# Reading an antibody interface on ribosomal protein uS4

The surface this antibody Fv covers combines helices bearing charged and nonpolar side chains with loops that expose a methionine, a histidine and a tyrosine. It belongs to the S4 RNA-binding domain of small ribosomal subunit protein uS4 from Methanosarcina acetivorans. All structures here are computer models, and all binding effects are predicted from them rather than measured.

Target sequence: RRLQTQVLRLGLARTVIQARQFITHGHIAINGRKATIPGMLVSKEDEMHIGYYGNSPLKNESHPE

Starting design: VH: EVQLVQSGAEVKKPGASVKVSCKASGYTFTDHILHWVRQAPGQGLEWIGGINPESGRTIYRRKFQGRVTMTADTSTSTVYMELSSLRSEDTAVYYCARRTYKGLDYWGQGTLVTVSS VL: DVQVTQSPSSLSASVGDRVTITCRSSQSLLNSNGINVLSWYLHKPGKAPQLLIYEASTRESGVPDRFSGSGSGTDFTLTISSLQPEDFATYYCMQGFTARLTFGQGTKVEIK

Folding the sequences together gives this model.
């Protein structure tokens, strides 16, 4: 139950190679915490909490034109 | 070729349960989440939930929590969706669909579930 | 949860018309790689939905080039440059950024 395989299964990456790249470049989170080891084992509980790291919807609230 | 083949149409009474199957072929069954999506008459597409066929772990749309159960059988490459306590508003065509980086790239043919007294 | 709103809910058009459908998300769908996790689907009664566009702007294999997608972040557009008879259908956008998927409410394109 490797993180790179879960990233692919969830549809977060196109290929296992891309999944590894996303993970090593810090684009993937487990429970909101960055995960950077593609080969790490992911528990059954954590697998549904894998997502993209660091996206914030608040960034452009005050932006002038 | 990727195929998702669903079980046939069902007619049910209010309060009953229905179990719809979706058999996958043409790819490694455990490599992708399978999702269920429905369309009631005159309505849009509504996501119900998804299942990791490798672990059996699920995620459900909140409004279906407690009424829906999804399971997977790796020996037959088949997922199931069971919806309980049926109401007339559950009348819909139910689709299974495969998740990839493209979104939902392959869909089953749909299963009509009719709930009437 | 992410809300996704399409506009318009329906439209009437003639063969050959240019059609534009918009999709707005309550949060950005742009991941940290610069990929927008938004897809467009075509749906006709009695048939399964069909993937048209993924990653906001990439056409799926076999989809005619009159279909194009654009936009980023929260605002996205599907354009049909010259409507054909087979394009009368309902169109949906879907966000796949979160584990819980969200469809827009749909845009019905009808013959005028």

Numbering runs sequentially along each chain, without an antibody numbering scheme. Binder residues are marked heavy or light. Each variant is made from, and compared with, the current lead, initially the starting design.

## The heavy-chain loops

How does heavy E54Y, a replacement in CDR-H2, affect predicted binding?

It is predicted to weaken binding. Heavy Glu54 forms a salt bridge with target Arg1 and rests against Arg9, though it also lies near the target's negatively charged Glu47. Losing the attraction may cost more than relieving the repulsion gains, but the tyrosine cannot be placed reliably.

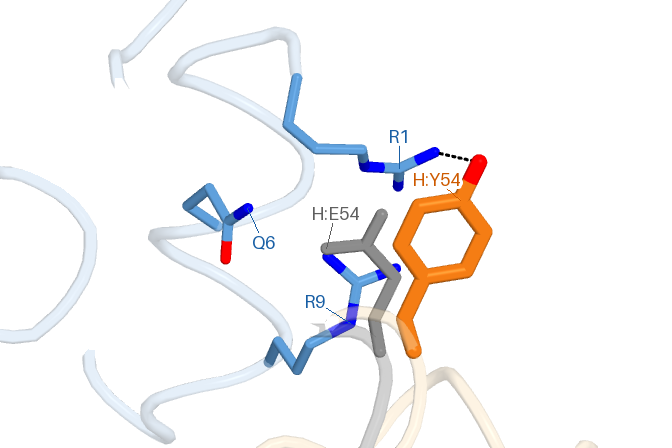
Heavy E54Y is shown with target Arg1, Gln6 and Arg9, with the old side chain gray, the new one orange and target residues blue. Here and below, any dashes link polar atoms that lie close in one sampled model; only those that persist from model to model count as bonds in the text.

What does heavy R99H do in CDR-H3?

Predicted affinity is lower. Heavy Arg99 lies against target Gly11, in a loop. The shorter histidine may not reach that far, although its modelled position is too uncertain to tell.

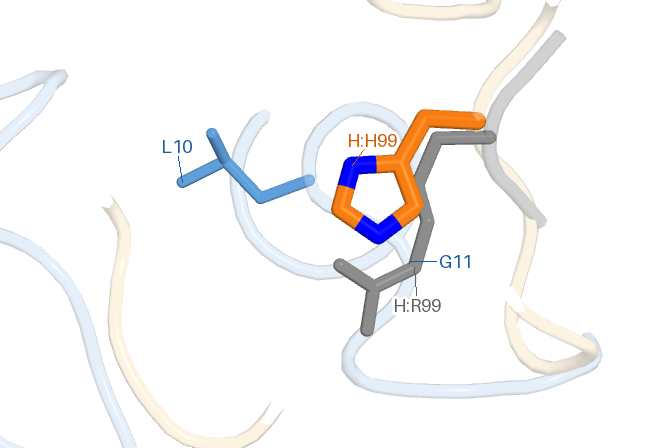
Heavy R99H is shown beside target Leu10 and Gly11.

How does CDR-H1 respond to heavy T30Y/H32Y?

This variant scores below the current lead. Heavy Thr30 makes a backbone hydrogen bond to target Arg9, which heavy His32 only grazes. Neither tyrosine has a dependable modelled position, so the contacts do not show which is responsible.

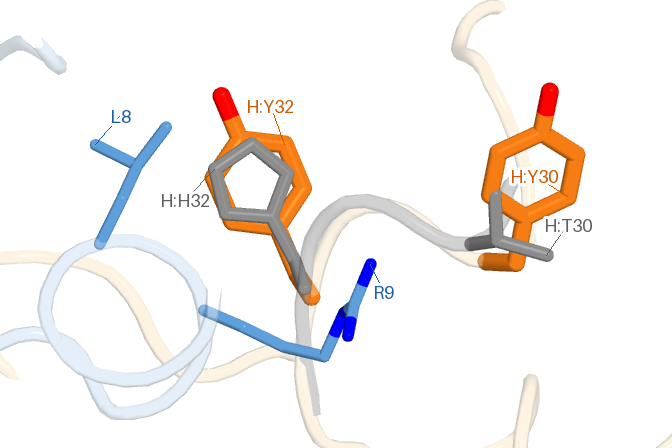
Heavy T30Y/H32Y is shown near target Leu8 and Arg9.

## Around target Glu47 and Met48

What happens with heavy S55T/light V37T, which places a threonine in each chain?

The pair is computed to be unfavorable, and the starting design remains the current lead. Heavy Ser55 hydrogen-bonds to target Glu47 and touches Lys44, while light Val37 in CDR-L1 sits against target Tyr52. An extra methyl could crowd the first site, or a hydroxyl could suit the second poorly, but the new geometry is unresolved.

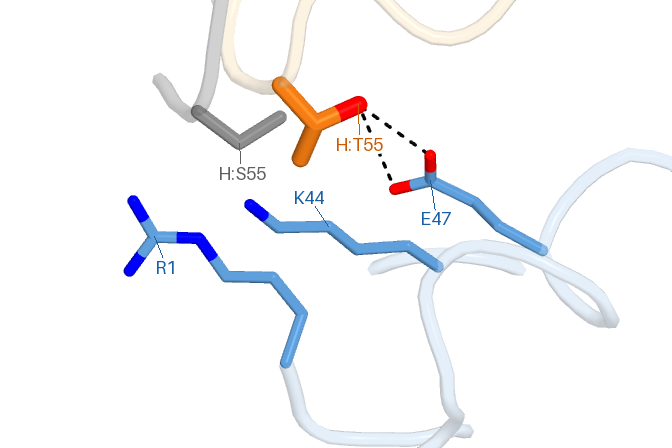
Heavy S55T is shown with target Arg1, Lys44 and Glu47.

Where does heavy N52T/R57S, with both replacements in CDR-H2, rank?

It scores above the starting design and becomes the current lead. Heavy Asn52 had touched target Arg9 and hydrogen-bonded to Glu47, whereas threonine only skims them. Heavy Arg57 had stretched across target Lys44, Glu47 and Met48; serine instead hydrogen-bonds to the Lys44 backbone while staying against Glu47. Heavy Glu54 also gains a salt bridge with target Arg9 and escapes its close approach to Glu47. This variant alone cannot apportion the credit.

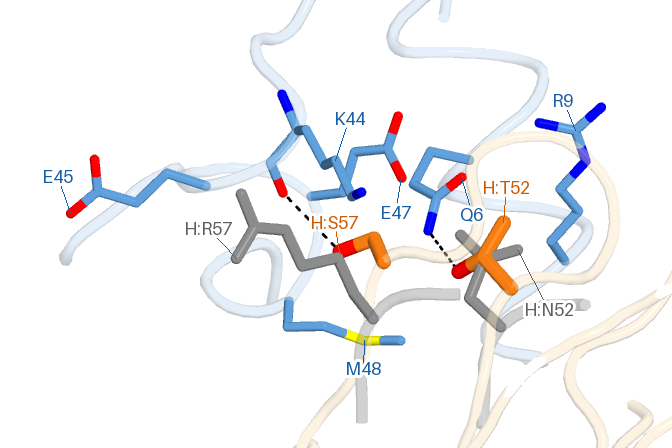
Heavy N52T/R57S is shown with target residues including Arg9, Lys44, Glu47 and Met48.

With heavy Ser57 in place, what is the effect of heavy T52N?

Predicted binding is stronger, and the replacement is carried forward. Where threonine made only glancing contact, asparagine hydrogen-bonds to target Gln6, Arg9 and Glu47 and leans against Arg9. Its amide both donates and accepts hydrogen bonds, which plausibly suits this mixed-charge site. The current lead now differs from the start only by heavy R57S, isolating that replacement as favorable in the models.

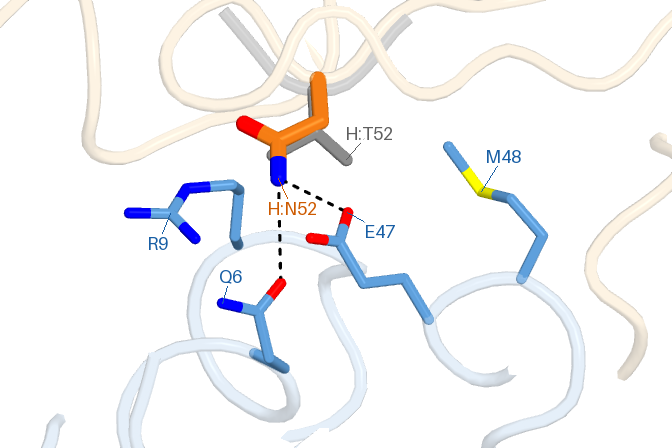
Heavy T52N is shown among target Gln6, Arg9, Glu47 and Met48.

How does heavy I59W/R99I, spanning CDR-H2 and CDR-H3, fare?

Predicted affinity is much lower. Heavy Ile59 contacts target Met48, and tryptophan keeps that contact while reaching Leu10. In the current lead, heavy Arg99 lies along target Leu10 and Gly11 and hydrogen-bonds to the Leu10 backbone; isoleucine hardly reaches the target. Together with the histidine variant, this suggests that arginine's length matters, although the bulky tryptophan may share the blame.

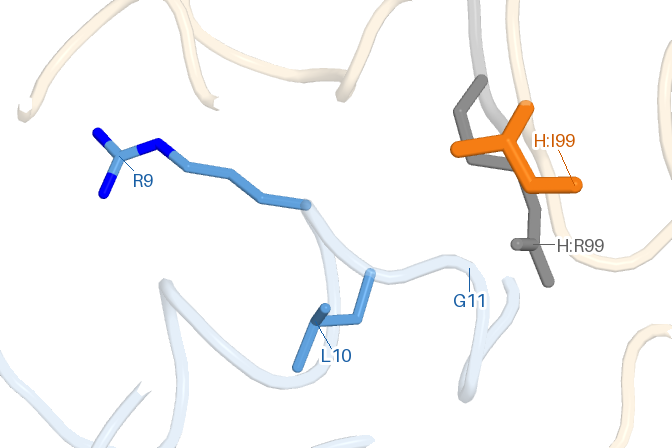
Heavy R99I is shown beside target Arg9, Leu10 and Gly11.

What follows when heavy S57N exchanges a hydroxyl for an amide?

It is computed to be strongly unfavorable. Like serine, asparagine touches target Lys44 and bonds to its backbone. It also hydrogen-bonds to target Glu47 and meets Met48, so its own contacts do not explain the drop. Elsewhere, heavy Arg99 loses its hold on target Leu10, hinting that the larger side chain shifts how the binder sits.

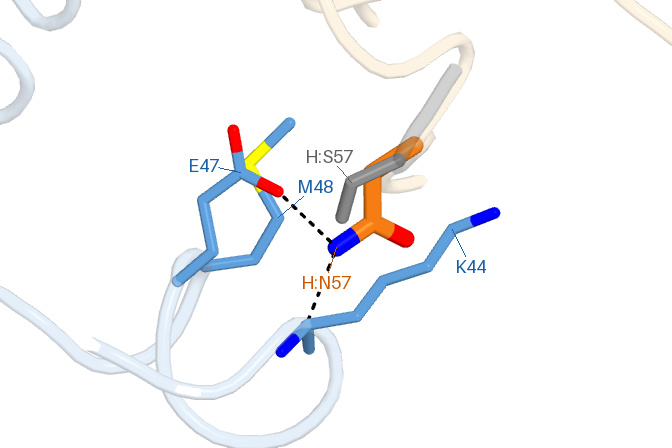
Heavy S57N is shown with target Lys44, Glu47 and Met48.

## The light-chain patch and CDR-H2

What difference does light F97V make in CDR-L3?

Predicted binding is essentially unchanged, and the current lead keeps its phenylalanine. Light Phe97 rests against target Tyr52, whereas valine meets target Asn55. The aromatic contact appears dispensable, or else the new contact compensates.

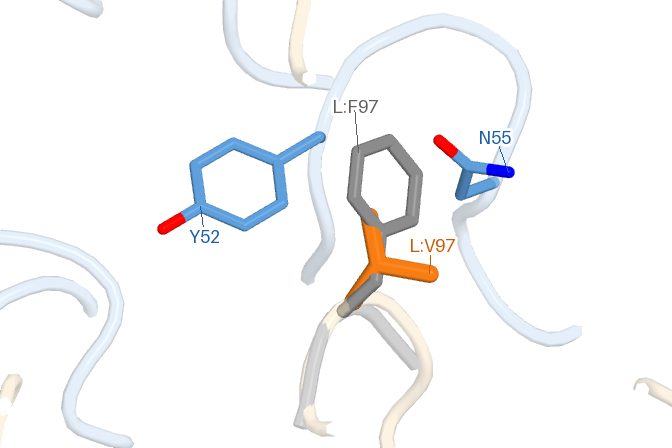
Light F97V is shown near target Tyr52 and Asn55, with the old binder laid onto the new pose.

How does heavy G56F/light N33H compare with the current lead?

It is predicted to weaken binding. Heavy Gly56 only brushes target Lys44, and phenylalanine finds no lasting partner. In CDR-L1, light Asn33 contacts target Phe22 and His27 and hydrogen-bonds to the latter; histidine retains only Phe22. Heavy Glu54 gains a salt bridge with target Arg1, but heavy Asn52 loses its packing against target Arg9. The cost could come from the lost hydrogen bond or from giving up glycine's backbone freedom.

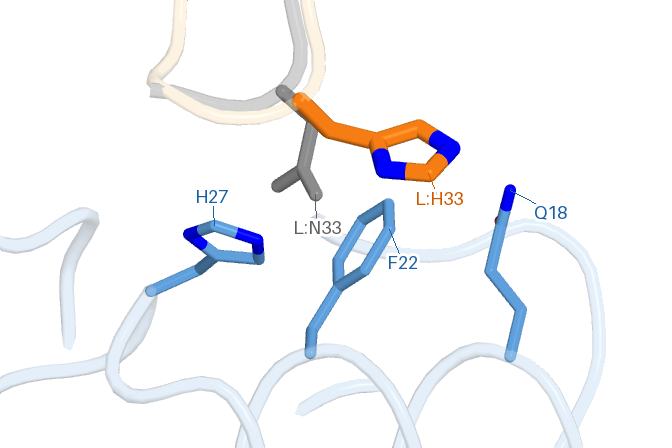
Light N33H is shown with target Gln18, Phe22 and His27.

What do the adjacent replacements heavy S57G/T58N do?

Together they score below the current lead. Glycine lacks serine's hydroxyl, and the bond to the target Lys44 backbone disappears, as does the bond from heavy Arg99 to the target Leu10 backbone. Heavy position 58 scarcely meets target Met48 with either side chain. The missing serine is thus the likelier cause, though it is not isolated here.

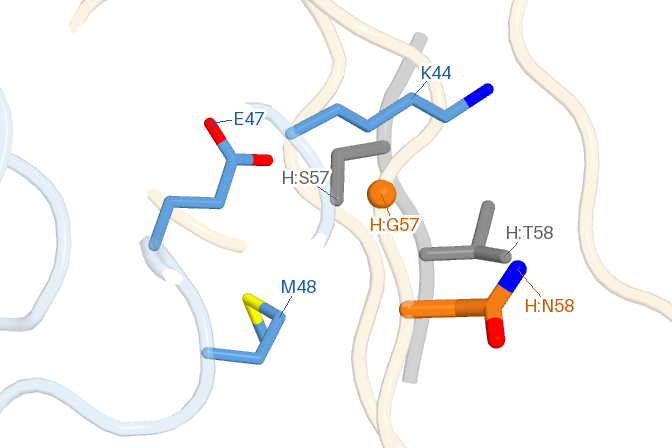
Heavy S57G/T58N is shown near target Lys44, Glu47 and Met48.

What is the outcome of heavy S55Y, which introduces an aromatic ring?

Predicted binding is far weaker. Serine's hydrogen bond to target Glu47 gives way to tyrosine packing against Arg1 and Glu47, with a backbone hydrogen bond to Lys44. Other contacts appear, but heavy Ser57 loses its bond to the target Lys44 backbone, and heavy Ile33 loses its backbone pairing with target Arg9. The ring seems to displace the binder enough to disturb a neighboring loop.

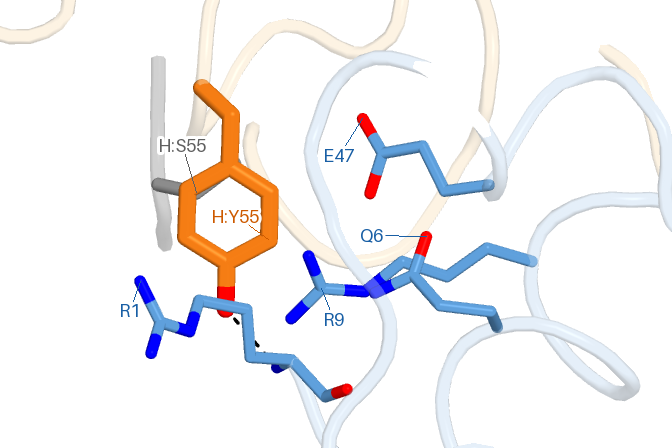
Heavy S55Y is shown among target Arg1, Gln6, Arg9 and Glu47.

## Beside target Arg9

How does heavy D31G/I33L perform in CDR-H1?

It is predicted to strengthen binding and becomes the current lead. Heavy Leu33 keeps isoleucine's backbone pairing with target Arg9 and its packing against Arg9, Leu10 and Met48. Heavy position 31 makes marginal contact before and after. Such similar contacts leave the gain unexplained; leucine's shape or glycine's flexibility could contribute.

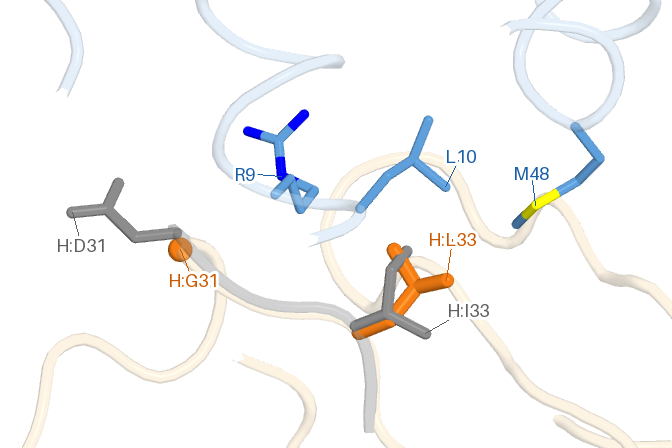
Heavy D31G/I33L is shown with target Arg9, Leu10 and Met48.

What comes of removing a methyl group with heavy T30S?

The variant scores about level with the current lead, so threonine stays. Both residues make the backbone hydrogen bond to target Arg9, suggesting that the methyl contributes little.

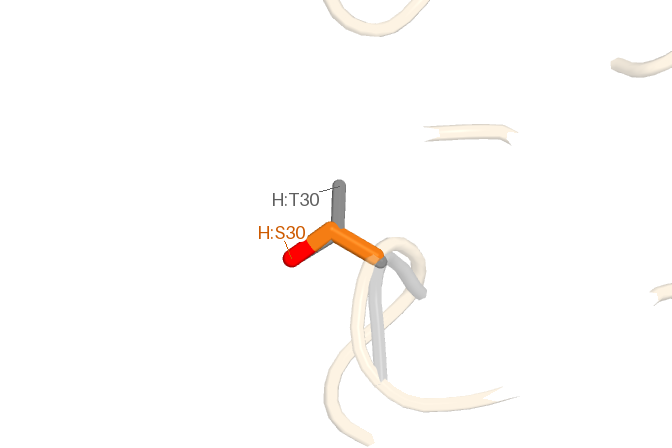
Heavy T30S is shown with no target residue close enough to be drawn.

How does the interface respond to the negative charge of heavy N52D?

Predicted affinity is far lower. Aspartate keeps asparagine's hydrogen bond to target Gln6 and forms a salt bridge with Arg9. However, it trades the hydrogen bond to target Glu47 for a close approach of like charges, and light Asn33 loses its bond to target His27. Repulsion and the missing donor probably outweigh the salt bridge.

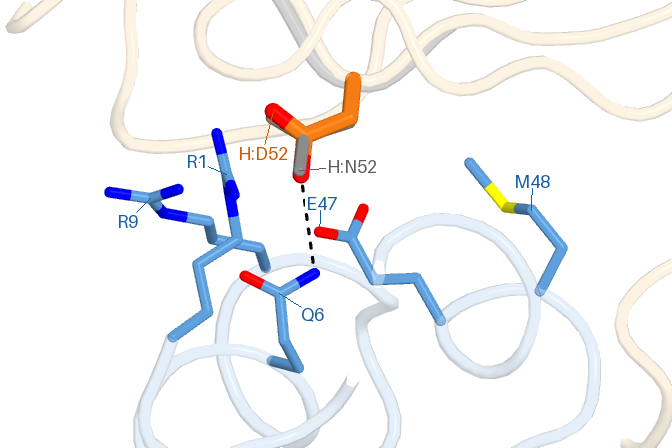
Heavy N52D is shown among target Arg1, Gln6, Arg9, Glu47 and Met48.

## The whole interface

The best design in this series carries heavy D31G/I33L/R57S and an unchanged light chain. Its predicted binding is far stronger than the starting design's, and its interface is modelled with moderate confidence.

Final design: VH: EVQLVQSGAEVKKPGASVKVSCKASGYTFTGHLLHWVRQAPGQGLEWIGGINPESGSTIYRRKFQGRVTMTADTSTSTVYMELSSLRSEDTAVYYCARRTYKGLDYWGQGTLVTVSS VL: DVQVTQSPSSLSASVGDRVTITCRSSQSLLNSNGINVLSWYLHKPGKAPQLLIYEASTRESGVPDRFSGSGSGTDFTLTISSLQPEDFATYYCMQGFTARLTFGQGTKVEIK

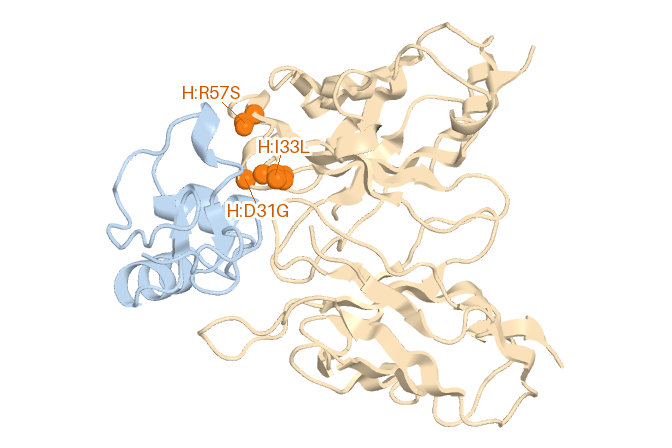
The final complex is shown with the target pale blue, the binder pale orange and side chains that differ from the start as orange spheres.

The predictions favor compact polar residues in CDR-H2: an amide at heavy 52 linking target Gln6, Arg9 and Glu47, serine at heavy 55 facing Glu47, and serine at heavy 57 reaching the target Lys44 backbone. In CDR-H1, they favor backbone hydrogen bonds to target Arg9, with threonine or serine at heavy 30 and leucine at heavy 33, tested only alongside heavy Gly31. Heavy Ile59 covers target Met48, and the long heavy Arg99 reaches target Leu10 and Gly11. The light chain covers target Phe22, His27 and Tyr52, with light Asn33 supplying a hydrogen bond and light 97 accepting phenylalanine or valine.

The predictions argue against a negative charge at heavy 52, tyrosine at heavy 54, side chains larger than serine at heavy 55 or 57, and shorter ones at heavy 99. A new local contact is a poor guide when the replacement disturbs the fit elsewhere.